# Tuning a minibinder against a fungal ricin B lectin domain protein

The target is a ricin B lectin domain-containing protein from Pyrrhoderma noxium, and the sequence used may be just one domain of it.

Target: MKYITLLFFALPSAIATIVPPSYLPPDDLYTIFNVGYGNRVLDDQGDFSPGRPIESKIRYPDSTSSNTKWLIRGVTFDETEGRNVSIRSQDAERNNHDTGGFVGINGSDIIEHETAVDWGIVPVKDTKEQFMIIKHGYALSALPGSNNSDRWPLAAQEINSTNLFQQWVFVPMNQVLVYMSENNLV

Starting minibinder, 94 residues: MSKKVKVKINGEEYEIPEDEIGERVLEILDKYGDAASAEFEKDGELRRIYISKDEDDPDLFIAVIVRSPADGKDDKREKEIFEVRLSEFKKLFE

Structure prediction before any mutation:
């Protein structure tokens, strides 16, 4: 009687916690590289300013800032939508703020948001390391900008899983230089 | 004190003793951020060394050394990747 009750109690707890596949990005600090514009990373332009655009920026191997470092925190795993996460600037986290520095969306604009916005991190078919960042049928997408600018726009666009500009690589900070070397960015 | 050489660190040009390049790069990493580059000529090769600090371990660095012929033929570049501790940091520049 005692062991049967304990076993059933343990089984419901294990089932209630879905473990995501190991290839999905765990909670960590990342540099987030665009596949289509291979030398460009997600960048929040500095201290949090609500509604300010988030951009892609050229990642030079001898330059880094907390503006290109993103904390991923997952809350759920969905077999269809992948891992649901918030994406937050390291700067906002270090300043011990409860609000600000989140990647968000307003229409087609990718903006700095005051509160957490849940994004789906979904693997690209037939890859192990490339992901889409999605919300409600839209994907975080890199757009072209001026050749004179290190900073180019982002947008929310209808999901197109074959579009390399909607694909991203989440690189742990201790792997950024290795990743850049393997991709001839050094 | 070894002979002074031209070295470019994070895009800025210096003329410093060859055996002090590592110390200068550490100073820059400690003061200004967690990434640096050094570019200098040694033994007929152009050497470019890219370094990043570990986020958690202050004694740990990742380095990529790119070597190419000093005559400007960059199509024959060789790359090596190192995980290096602070106690061996200067060896990157030897």

The target's site combines a helical stretch (M173 to S181), the nearby loop residues N184 and V186, loop residues from R59 to K69, and L29 on a strand. The binder meets it with several strands and their loops. All structures here are models, and the effects on binding are estimates that no experiment has checked.

Substitutions are always in the binder. Each variant is built on and compared with the baseline, meaning the best design so far.

## E55Q

Binder loop residue E55 lies against target L29 and M173 and forms a salt bridge with K69. With glutamine, the predicted effect is roughly neutral, and the baseline stays. Q55 only grazes target L29, M173 and N174, while binder D54 gains a hydrogen bond to N174. The salt bridge may be dispensable, or the new bond may offset its loss.

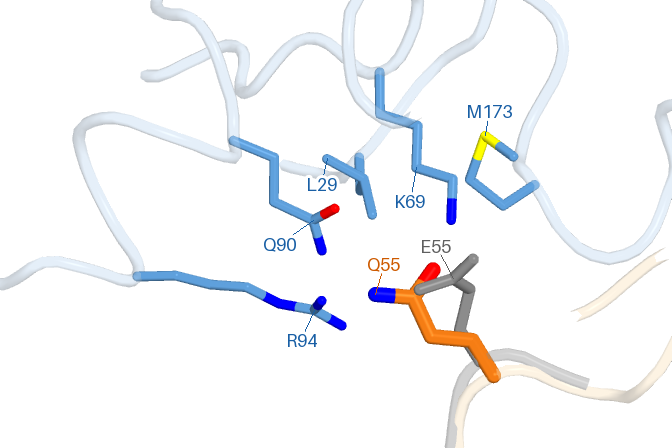
E55Q near target L29, K69 and M173, with the old side chain gray, the new one orange and target residues blue. Throughout, dashed lines are the polar contacts of just the one model drawn; a bond that most other predictions lack is treated as absent in the text.

## V64A

V64, on binder strand 5, sits against target L177 and S181. The predicted effect of alanine is strongly negative, and the model cannot place the binder reliably. Removing two methyl groups probably leaves a gap in the hydrophobic packing against the helix.

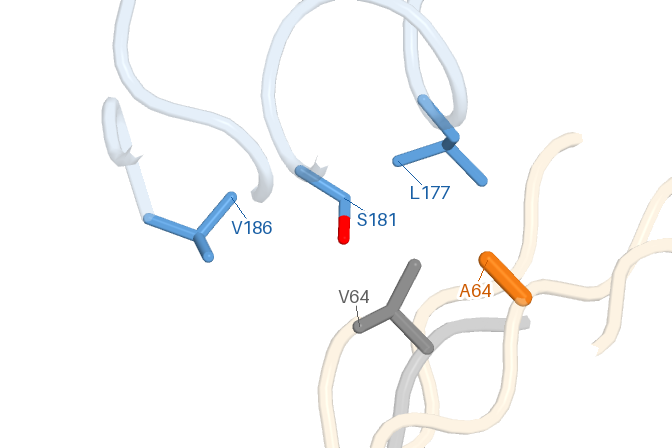
V64A with target L177, S181 and V186.

## D34M and E55Q

Binder loop residues D34 and E55 both form salt bridges with target K69. Replacing them together has a negative predicted effect. M34 merely brushes target T64 and K69, and Q55 rests on M173. Since E55Q alone is neutral, the cost likely comes from losing D34, or from leaving the lysine without either acidic partner.

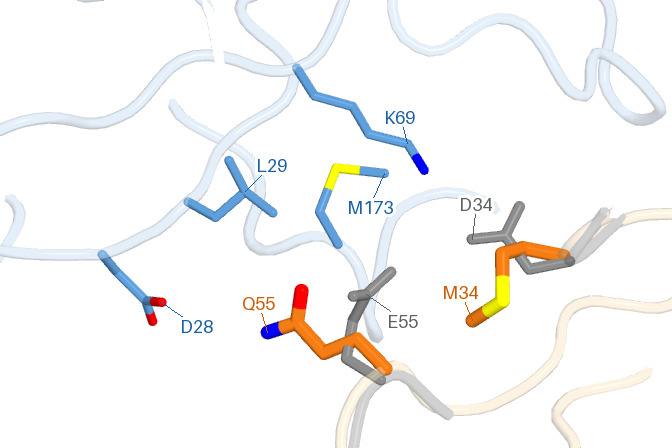
D34M and E55Q near target L29, K69 and M173, with the old binder overlaid on the new pose.

## E55Y

Tyrosine now replaces the glutamate that touches target L29, K69 and M173. The predicted effect is positive, and E55Y enters the baseline. Y55 covers L29 and M173, hydrogen bonds to K69, and makes a backbone hydrogen bond to N174. Binder D56 also bonds to N174, though I81 loosens from target V178. Tyrosine plausibly suits this mixed surface by offering both a nonpolar ring and a hydroxyl.

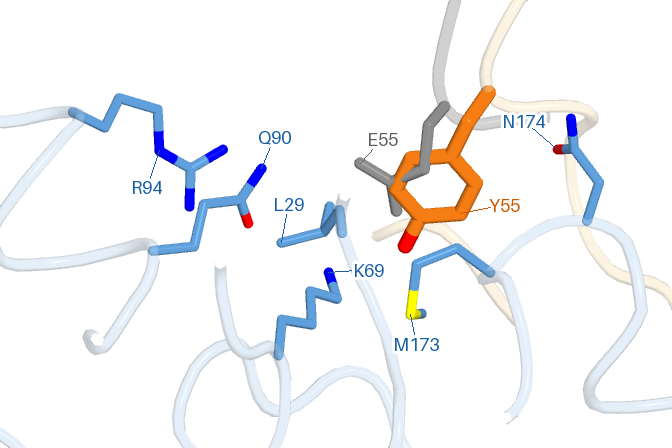
E55Y among target L29, K69, M173 and N174.

## G33L, Y50I and Y55W

Binder G33 skims target T64, Y50 on strand 4 contacts P61, L177 and V186, and Y55 holds the patch around L29. Together these substitutions have a large negative predicted effect, with no dependable pose. Lost loop flexibility, reduced coverage at position 50 or tryptophan's bulk could each contribute.

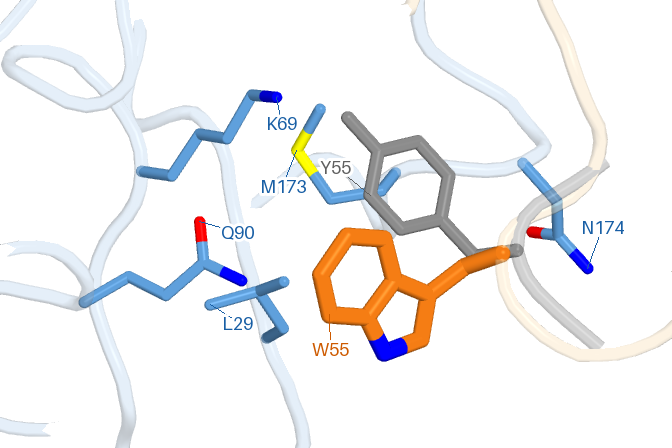
Y55W beside target L29, K69, M173 and N174.

## A35F

A35, on binder strand 3, contacts target D62. For phenylalanine, the predicted effect is strongly negative. The ring reaches target M173 and V176, and binder N10, D34 and Y50 gain contacts. However, hydrogen bonds vanish from binder S37 to target D62 and from binder Y55 and D56 to N174. Fitting the ring seems to shift this binder at the expense of its polar anchors.

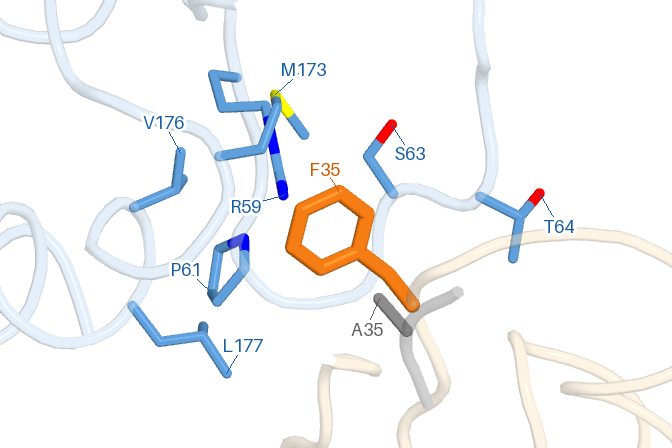
A35F near target P61, M173, V176 and L177.

## D54Y and Y55L

Both binder loop residues hydrogen bond to target N174, and Y55 also contacts L29, K69 and M173. The pair's predicted effect is sharply negative, and the binding pose becomes uncertain. Removing the aspartate and the aromatic ring together may undo the loop's grip.

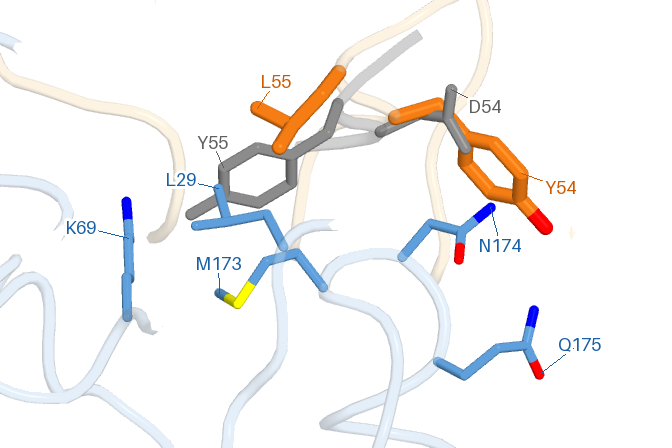
D54Y and Y55L near target L29, K69, M173 and N174.

## I81F

I81, on binder strand 6, makes only glancing contact with target V178 and S181. Phenylalanine brings a large negative predicted effect. It presses more closely on both, but binder V64 loses contact with target V186. The larger ring may prop the sheet away from neighboring parts of the site.

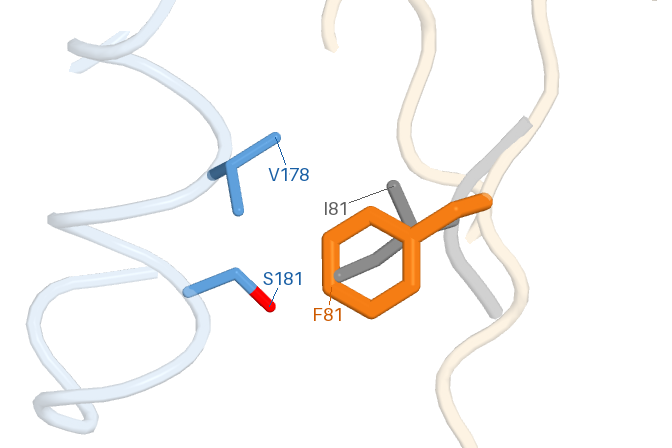
I81F against target V178 and S181.

## K53L and Y55L

K53, on binder strand 4, lightly touches target N174, while Y55 contacts L29, K69, M173 and N174. With two leucines, the predicted effect is strongly negative. L53 makes no lasting contact, L55 keeps only M173, and binder D56 loses its bond to N174. Hydrophobicity alone appears insufficient in this region, though neither substitution is isolated.

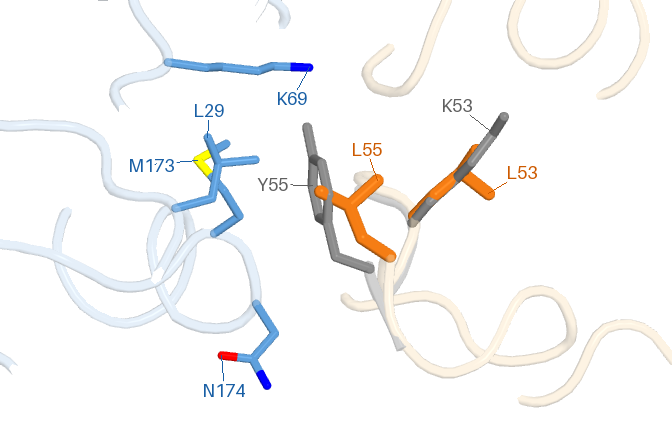
K53L and Y55L near target L29, K69, M173 and N174.

## D30N, I62T and I81L

Binder D30, in helix 1, has no persistent target contact. I62 on strand 5 grazes target N174, L177 and V178, and I81 grazes V178 and S181. The combined predicted effect is positive, so all three carry forward. Binder T62 and S52 now sit against target L177, and L81 against V178, while N30 still makes no stable contact. The reshaped side chains may let the sheet settle onto the helix, but no single one can take the credit.

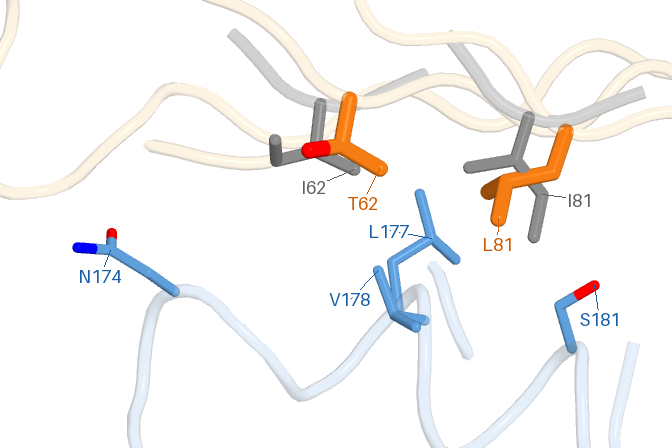
I62T and I81L along target N174, L177, V178 and S181.

## K53L and Y55A

Binder K53 still just brushes target N174. Y55 covers L29 and M173 and hydrogen bonds to K69, Q90 and N174. Here the predicted effect is heavily negative. Neither new residue holds a target contact, and binder D56 again loses N174. Losing the ring is a plausible cause, but K53L is present both times that bond breaks alongside it and may share the blame.

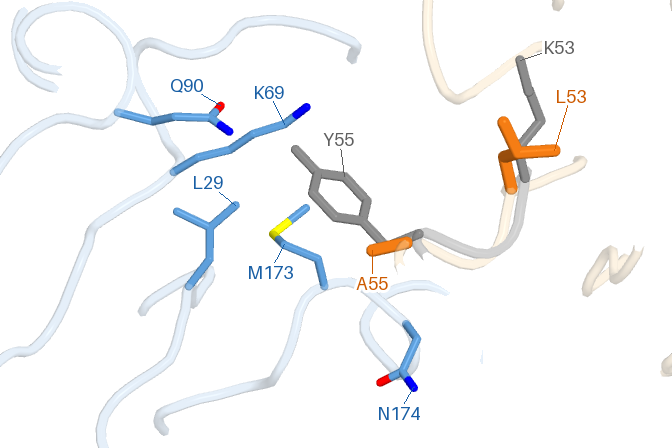
K53L and Y55A near target L29, K69, Q90, M173 and N174.

## N10Q and F82L

Binder loop residue N10 hardly reaches target D62, and F82 on strand 6 has no regular target contact. The predicted effect is positive, and both substitutions join the baseline. Q10 remains marginal and L82 makes no stable contact, so the contacts do not explain the gain.

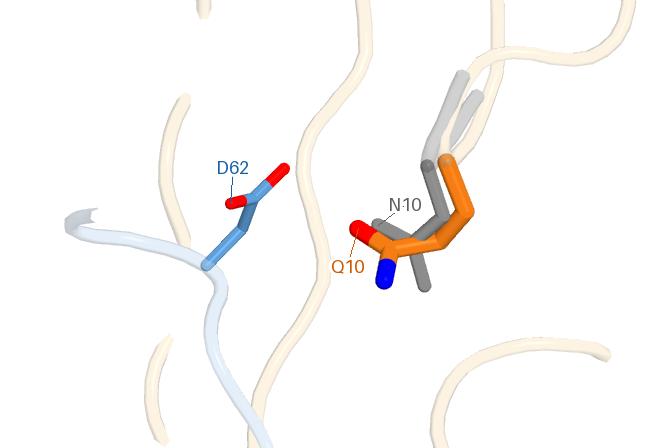
N10Q beside target D62.

## Y55R and L81Y

In this baseline, binder Y55 rests on target L29 and hydrogen bonds to Q90 and N174, while L81 contacts V178. A strongly negative predicted effect follows, without a trustworthy pose. Arginine puts positive charge near target K69, and tyrosine may crowd position 81 as phenylalanine seems to. Either could be responsible.

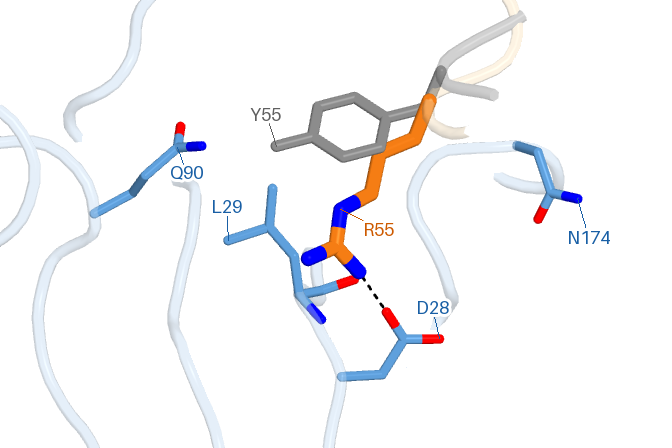
Y55R near target D28, L29, Q90 and N174.

## D34P and A35L

Binder D34 pairs with target K69, and A35 touches D62. The predicted effect of changing both is very negative, leaving the pose unresolved. Proline removes the charge and constrains the backbone just before strand 3, which may matter apart from leucine's added bulk.

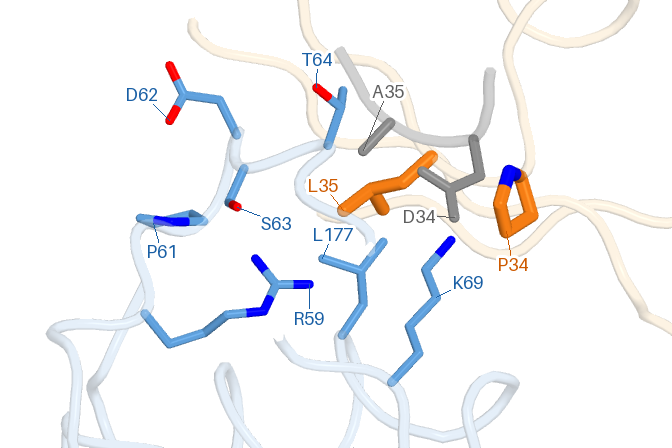
D34P and A35L near target P61, D62, T64 and K69.

## S37T, R48L and Y55K

S37, on binder strand 3, touches and hydrogen bonds to target D62. R48 on strand 4 has no sustained contact, and Y55 engages target L29, Q90 and N174. This set has a large negative predicted effect and yields no reliable placement. Crowding at position 37 or the loss of tyrosine could explain it, but R48L cannot be excluded.

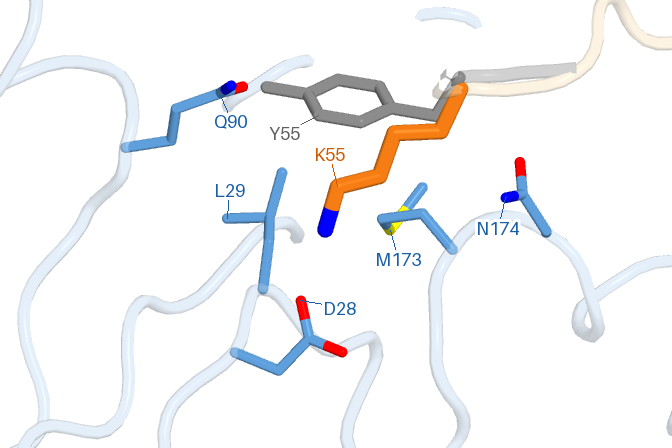
Y55K near target L29, Q90, M173 and N174, with the variant overlaid on the earlier design's pose.

## A35F on the updated baseline

Binder A35 still touches only target D62. This time the predicted effect of phenylalanine is positive, and it is carried forward. F35 keeps D62 and adds target M173 and V176, without the earlier loss of hydrogen bonds. The five substitutions adopted since the previous attempt apparently let the binder accommodate the ring, though which ones matter is unknown.

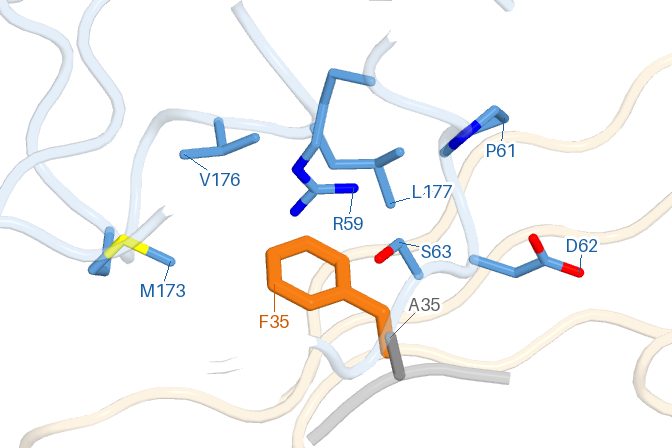
A35F among target D62, M173, V176 and L177.

## S37Y

Binder S37 sits against target D62 and hydrogen bonds to it. For tyrosine, the predicted effect is strongly negative. Y37 still touches D62, but the hydrogen bond goes, as does one that binder Q10 now makes to the D62 backbone in the baseline. Binder F35 slides from target M173 and V176 to S63, and new contacts by binder Y50 and K79 do not compensate. This spot probably needs a small hydrogen bond donor.

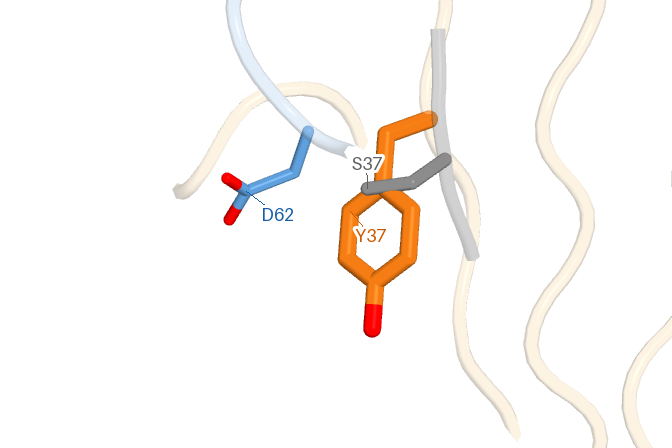
S37Y beside target D62.

## D34E and F35L

Binder D34 forms its salt bridge with target K69, and F35 spans D62, M173 and V176. The predicted effect is negative by a wide margin. E34 preserves the bridge, but L35 touches only target D62 and S63. Binder Y50 gains contact with D62, while Q10 loses its bond there. Leucine likely lacks the ring's reach, though the longer acid may also shift the loop.

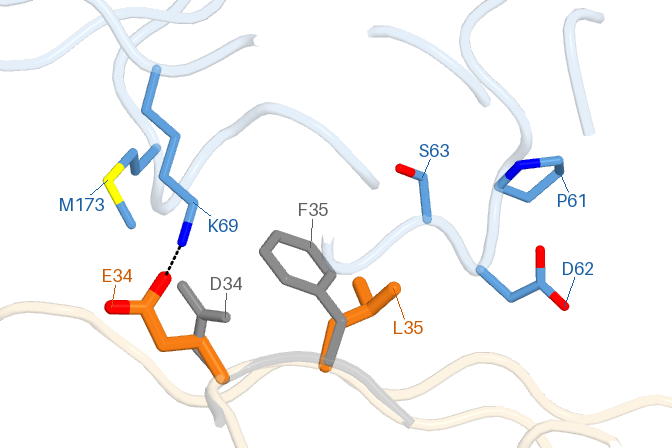
D34E and F35L near target D62, S63, K69 and M173, with the old binder overlaid on the new pose.

## The resulting design

The best design carries N10Q, D30N, A35F, E55Y, I62T, I81L and F82L. Its predicted binding is far better than that of the start, and its interface is modeled with confidence.

Final sequence: MSKKVKVKIQGEEYEIPEDEIGERVLEILNKYGDFASAEFEKDGELRRIYISKDYDDPDLFTAVIVRSPADGKDDKREKELLEVRLSEFKKLFE

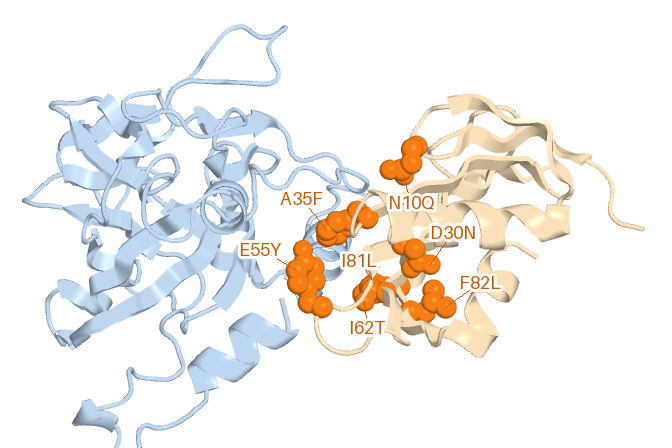
The final complex, with the target pale blue, the binder pale orange and side chains that differ from the start as orange spheres.

## What this target wants

The predictions favor close, mostly nonpolar packing along the target helix. Binder Y50, S52, T62 and V64 surround target L177, and L81 meets V178. Position 64 appears to need more bulk than alanine, while position 81 does better with an aliphatic side chain than an aromatic one.

Aromatics are favored elsewhere. Binder Y55 covers target L29 and M173, and every variant replacing it scores worse in the models, although each carries other substitutions. Binder F35 reaches target M173 and V176, but helps only in the later background.

Polar anchors complete the modeled interface: an acid at binder position 34 for target K69, S37 and Q10 for target D62, the loop from D54 to D56 for target N174, and K79 for target S181 and N184. The predictions argue against bulk at position 37, against removing both acidic partners of K69, and against extra packing that displaces these hydrogen bonds.